Editing a minibinder against an OB-fold protein

The target, an OB-fold domain-containing protein from Actinomycetota: MWFTVEDDLTYLVGSRCADCGAYFFPPVAGGCRNPRCDGQDLQETRLSRRGTVWSYTNACYPPPAPFVAAEPYVPVTLAAVALAEEGLVVLGQVKDLTVDDLEVGMELELTSGPLADGPLVWMWGAAS

The 64-residue starting binder: QDRDERIRGFLLFYAAMIMQLPVEDKEIVEEVIEMLEEYRERGIEPELVEILLEQARAMLRELQ

Predicted starting complex, target first:
């Protein structure tokens, strides 16, 4: 599982190398993937809960199974959000905002919600 | 209607969503990777496609 919900807060779970401090998402098993590091101690870590919109796009049509679409389908906006501390970009759907609310550089906060009445997934929402 | 815009958004959404689900079928993940690699070759949304490819390959490794 690449995210958790703890005390009503959503966290992405990544890896951090104990030797060089580089972050990875999704979590990495085995040795450090930094080509300048031969470290073998990758620690599970929570990633930043806030980041800035790097890019976004709109999904106007539902995908096929295993996706369970809402009825009627409401287009979904996806945001790629940059996590400054980690140097990572993480893609997720946007919760409770429309595409007209977004702009590059805008701050979003990690949250979660059900995917079309299905399983819980991570999402990006308005920063509090 | 712009067919390319519809197809682009659909594939990216499909890939982003399927990798958050408890997918146990390697063939589904392999299909996602193949579609993303086609987008990469065509230069469609290259930055987002690289993010999704990294995630899909990580998922495939976990599905021993």
């Amino acid at each position: 599982m690449w995210f958790t919900v703890e005390d009503d807060l959503t966290y992405l779970v990544g890896s951090r190398c104990a030797d060089c401090g580089a972050y990875f998402f999704p979590p990495v098993a085995g040795g450090c993937r930094n080509p300048r590091c031969d470290g073998q101690d990758l620690q599970e870590t929570r990633l930043s809960r806030r980041g800035t919109v790097w890019s976004y796009t709109n999904a106007c049509y539902p995908p096929p199974a295993p996706f369970v679409a809402a009825e009627p389908y409401v287009p979904v906006t996806l945001a790629a959000v940059a996590l400054a501390e980690e140097g990572l970009v993480v893609l997720g759907q946007v919760k409770d905002l429309t595409v007209d609310d977004l702009e590059v550089g805008m701050e979003l906060e990690l949250t979660s919600g059900p995917l079309a009445d299905g399983p819980l997934v991570w999402m990006w929402g308005a920063a509090s | 209607q712009d067919r390319d815009e519809r197809i682009r958004g659909f594939l990216l959404f499909y890939a982003a969503m399927i990798m958050q689900l408890p997918v146990e079928d390697k063939e589904i993940v392999e299909e996602v990777i193949e579609m993303l690699e086609e987008y990469r070759e065509r230069g469609i949304e290259p930055e987002l496609v690289e993010i999704l490819l990294e995630q899909a390959r990580a998922m495939l490794r976990e599905l021993q």

The site comprised target strands bearing W54, V89, L91 and W122, a proline-rich loop from Y61 to F67, and loop residues around P26 and R33. The binder met it mainly with helices 1 and 3. All structures and binding outcomes here were predicted by computer, not measured.

1. The first design combined F10E, A16L, M17L and Q55N. Binder F10 had covered target Y61 through P64, A16 grazed L91, M17 met F67, Q93 and L115, and Q55 touched P26. Predicted affinity turned out higher, making this the current lead. The new L16 packed against target L91 and G92, and N55 added W2, while E10 kept only Y61 and L17 lost Q93. Leucine plausibly filled space that alanine left empty, though no edit was tested alone.

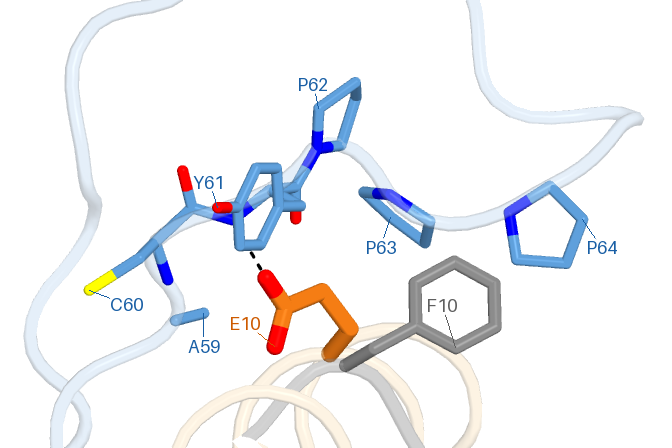
F10E beside target Y61 to P64, with the old side chain gray, the new one orange and target residues blue. Only one of the repeated predictions is pictured each time, with dashes for its possible hydrogen bonds; only those that persist from model to model count as bonds in the text.

2. Q1F and R61Y replaced a glutamine grazing target C60 and an arginine near the like-charged target R33. The predicted consequence for binding was a loss, so the lead stood. Neither aromatic ring found a lasting partner, and the contacts did not explain the decline.

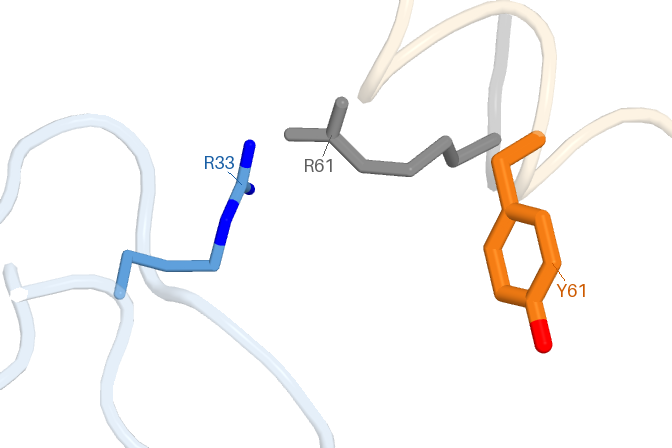
R61Y near target R33.

3. Next came E10M, L12A, L21F and E45T. Binder E10 had touched target Y61, L12 skimmed T57 and L78, L21 met L115 and P119, and E45 hydrogen-bonded to T57. With these swapped in, the binder ended up far weaker in the prediction, and they were dropped. It could not be placed reliably, leaving no contacts to interpret.

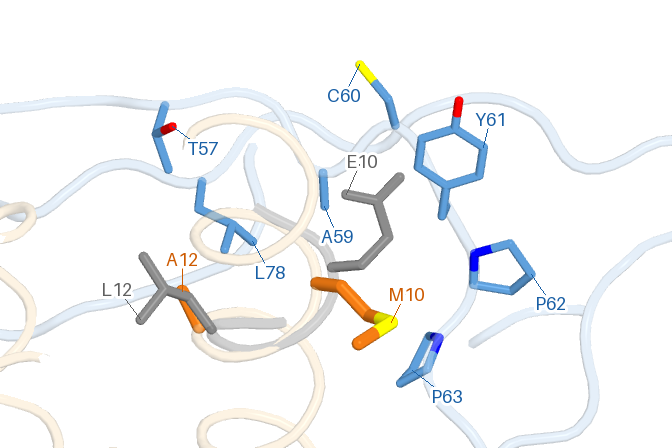
E10M and L12A with target T57, Y61 and L78.

4. This design carried F13Q, M19Q, E45D and N55Q. Binder F13 had sat among target A59, P63, F67, V76, L78 and Q93; M19 touched W2, E45 bonded to T57, and N55 met W2 and P26. Next to the current lead, it was predicted to bind better, and it took over. Binder Q13 kept target A59 and P63 and hydrogen-bonded to the Y61 backbone, Q55 bonded to the V89 backbone, Q19 added W122, and D45 lost contact. Glutamines satisfying exposed backbone groups may have outweighed the lost packing.

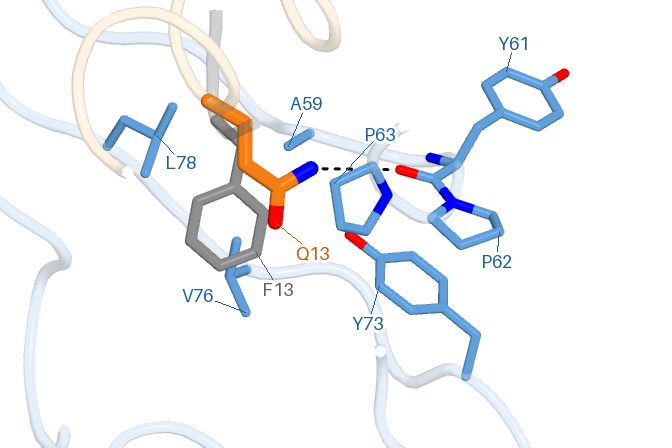
F13Q among target A59, Y61, P63 and Y73.

5. A58N and E62D altered helix 3 residues that only brushed target P26 and A29, respectively. Modelled binding got better, and both edits were kept. Binder N58 lay against target V28 and hydrogen-bonded to R33, while D62 formed a salt bridge with R33 and bonded to the A29 backbone. Short polar side chains apparently had the right reach for this loop.

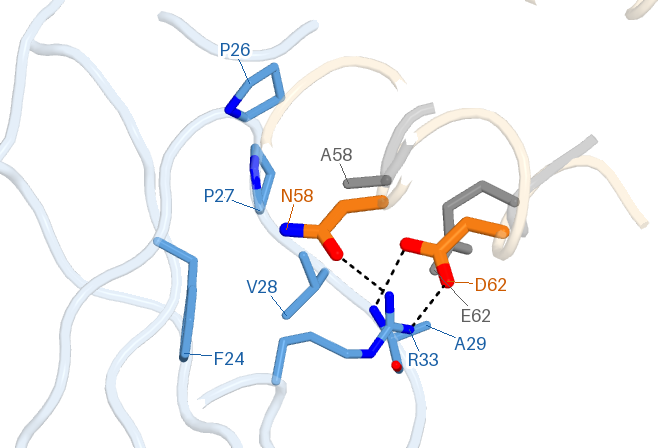
E62D and A58N facing target V28, A29 and R33.

6. R8K, G9A and Q20R followed. Binder R8 had hydrogen-bonded to target S55, T57 and the Y56 backbone, G9 lay lightly against T57 to A59 and L78, and Q20 met V121 and W122, bonding to the latter's backbone. Set against the current lead, predicted binding was far inferior. The binder shifted, K8 lost the target T57 bond, and R20 moved to L115 and P119. Losing the glutamine's backbone anchor may have contributed.

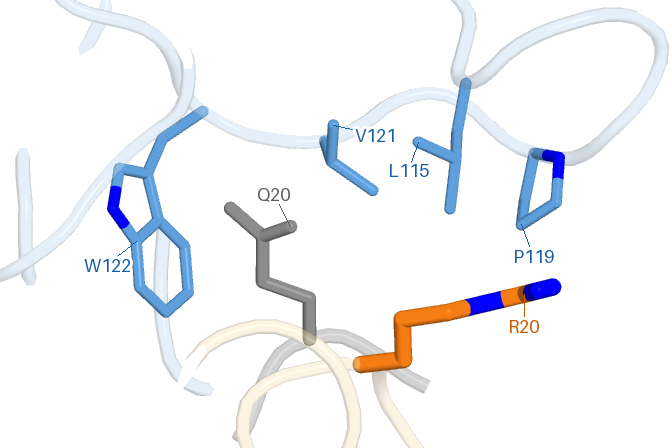
Q20R with target L115, P119, V121 and W122.

7. The edits here were Y14R, A15G, E54A and D62L. Binder Y14 had rested on target P64 and F67, A15 and E54 grazed L91 and F24, respectively, and D62 held A29 and R33. Computed affinity came out far lower. R14 kept only target P64, and L62 touched just V28. The lost salt bridge and aromatic packing were likely costs, and glycine may have loosened helix 1.

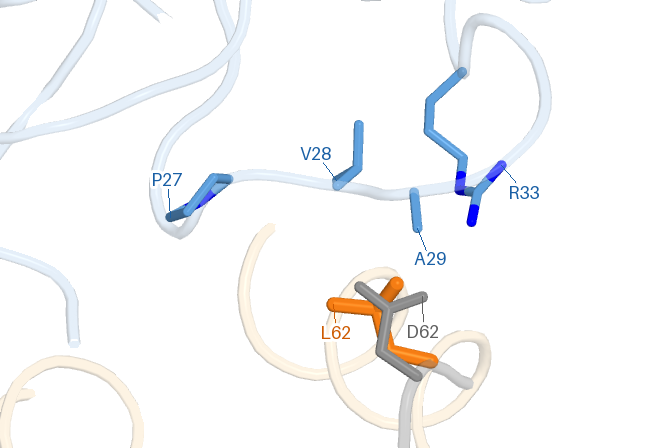
D62L beside target V28, A29 and R33.

8. R8Y, G9P, A15S and Q19E went in together. Binder R8 had bonded along target S55 to T57, G9 and A15 made only glancing contacts, and Q19 spanned P26 and W122. The expected effect on complex formation was a large loss. In a shifted pose, P9 met target A59, Y61 and P63, S15 met L78, Y8 merely grazed N58, and E19 kept only W122. Binder Q13 lost its backbone bond, perhaps displaced by the proline.

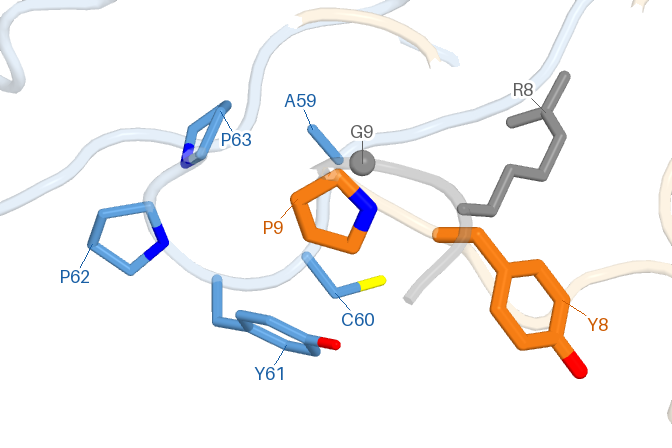
G9P and R8Y near target A59, Y61 and P63, with the old binder laid onto the new pose.

9. Among E5D, E10Q, L17R and L48N, the first two changed marginal contacts, whereas L17 had nestled against target P63, F67 and L115, and L48 against W54 and A80. The result was a far weaker predicted binder, with no dependable placement. Putting charged and polar groups on those nonpolar patches was a plausible cause.

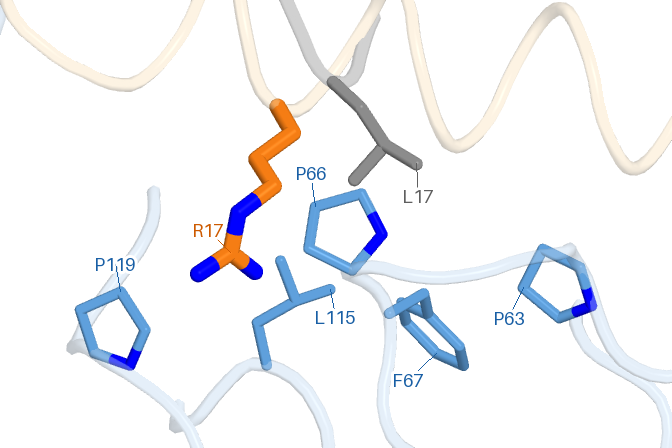
L17R with target P63, F67 and L115.

10. This design made R6K, E10Y, Q13I and L16A. Binder R6 and, faintly, E10 had touched target Y61; Q13 bonded to Y73 and the Y61 backbone; L16 covered L91, G92 and W122. Compared with the current lead, it bound far worse in the model. The binder moved, and none of the new residues held a contact. Isoleucine cannot make glutamine's side-chain hydrogen bonds and alanine lacks leucine's reach, so either could have unseated helix 1.

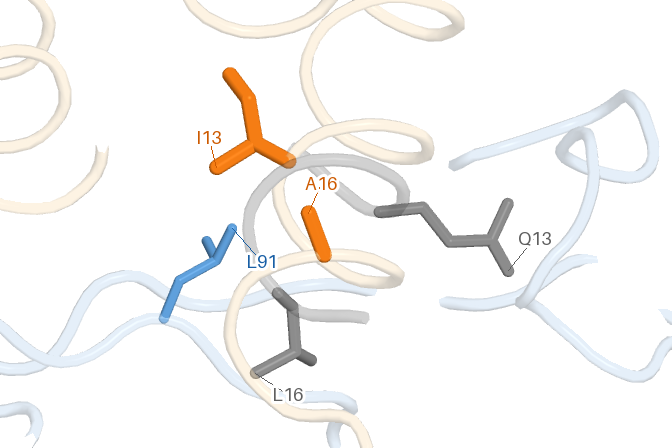
Q13I and L16A with target L91, the old binder overlaid on the new pose.

11. D45I, E47Y and E54P changed a loop residue without steady contacts and helix 3 glutamates that leaned on target W54 and skimmed F24, respectively. Predicted binding got worse. Y47 still met target W54, while I45 and P54 had no lasting partners, and binder R8 and Q13 lost hydrogen bonds. Proline may have distorted helix 3.

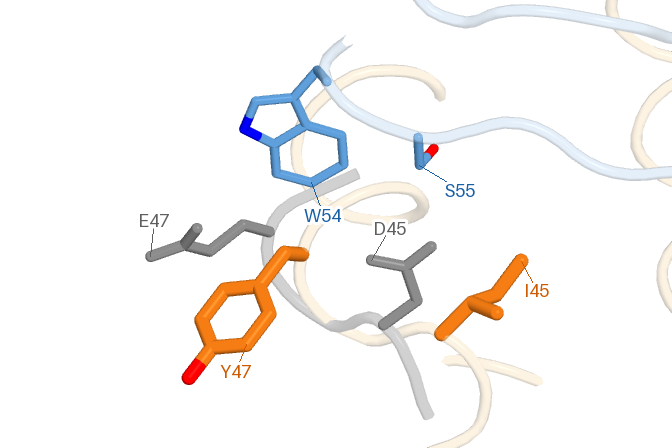
E47Y and D45I near target W54 and S55.

12. R8V and L17F replaced the arginine bonding to target S55 through T57 and the leucine between P63, F67 and L115. Against the current lead, computed binding proved far inferior. V8 lost contact, and F17 kept only target F67, which binder I18, L21 and I28 no longer touched. The bulkier ring may have crowded them out.

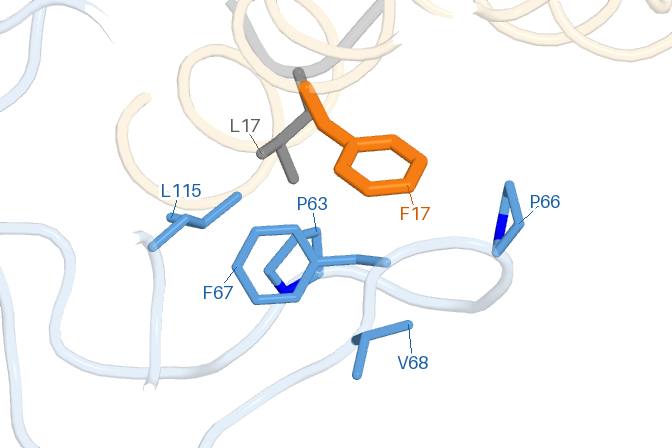
L17F among target P63, F67 and L115.

13. Then came I28Q, L52Y and D62G. Binder I28, in helix 2, had touched target P66 and F67, L52 met L91, and D62 gripped A29 and R33. Predicted affinity turned out far lower. No trustworthy pose emerged, so disrupted nonpolar packing and the missing salt bridge were only suspects.

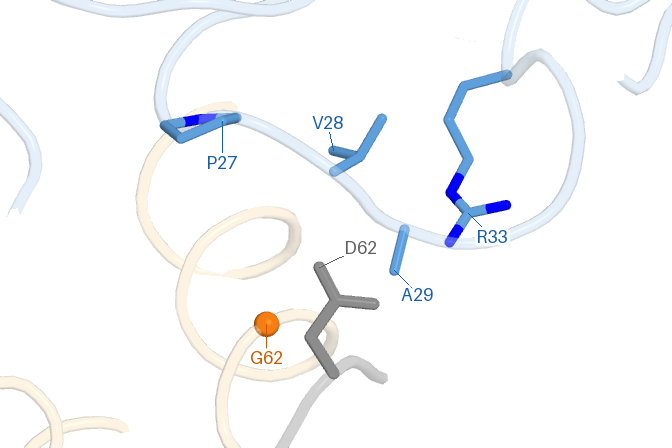
D62G beside target A29 and R33.

14. With E5R, A15L and V32A, the old E5 had grazed target T57, A15 had grazed L91, and V32 had no regular partner. The predicted consequence was a gain, and this became the current lead. R5 and A32 made no steady contact, and L15 still only brushed target L91. Binder V23 gained target F67, while R6 lost Y61 and R8 lost its S55 and Y56 bonds. These contacts did not explain the improvement.

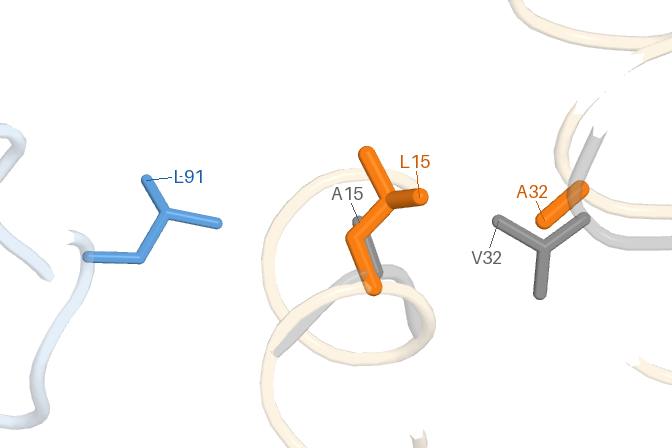
A15L and V32A with target L91.

15. Q13F, L17M, L21M and N58A were tried together. Binder Q13 had met target A59 and P63, L17 and L21 shared F67 and L115, and N58 bonded to R33. These swaps left a weaker predicted binder and were discarded. F13 added target V76, L78 and L115, and M17 matched leucine's contacts, but M21 kept only P119 and A58 touched just P26. The extra aromatic packing seemingly could not offset the losses.

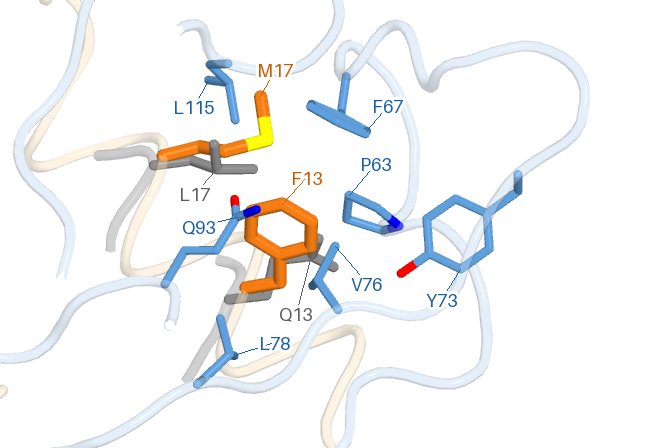
Q13F and L17M among target P63, F67, V76, L78 and L115.

16. This design combined L12E, Q13Y, M59N and D62S. Binder L12 had lain on target L91, Q13 on A59 and P63, and M59 on W2 and P26, while D62 held A29 and R33. Beside the current lead, it was predicted to bind far worse. Y13 added target V76 and L78, but N59 only skimmed W2 and S62 lost contact. Those losses probably hurt, as might E12's charge against the nonpolar target L91.

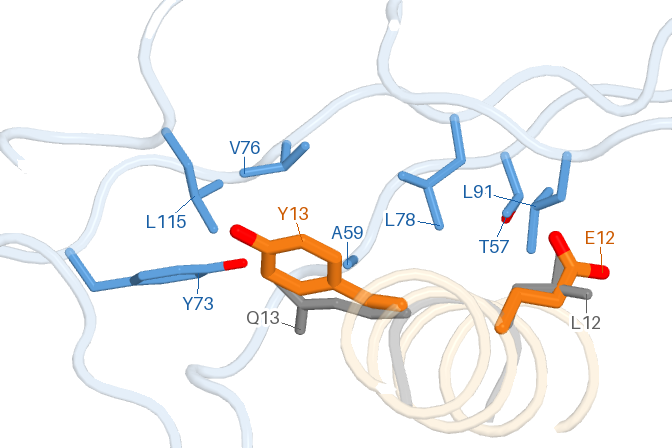
Q13Y and L12E with target A59, V76, L78 and L91.

The best overall was design 14, which accumulated the edits of designs 1, 4, 5 and 14 (position 55 returned to glutamine) and was predicted to bind far better than the start: QDRDRRIRGELLQYLLLIQQLPVEDKEIVEEAIEMLEEYRERGIDPELVEILLEQARNMLRDLQ

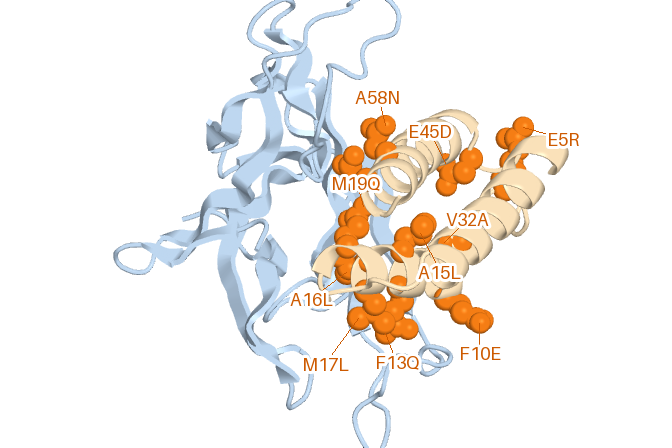
The final complex, with the target pale blue, the binder pale orange and side chains that differ from the start as orange spheres.

The predictions favored a nonpolar center with polar anchors around it. Binder leucines 12, 16 and 52 covered target L91, and I51 met W54 and V89. Binder Y14, L17, I18, L21 and V23 gathered around target F67, while M59 lay on W2 and P26. Glutamines at binder positions 20 and 55 bonded to the target backbone, and the short, polar N58 and acidic D62 engaged target R33. Glutamine was also favored at binder position 13, where designs with larger or greasier replacements fared worse.

The predictions disfavored designs that put charge at binder positions 12, 17 or 20, a ring at 17, alanine at 16 or proline in a helix, and those that removed D62. Because edits always came in groups, each of these preferences remains an inference.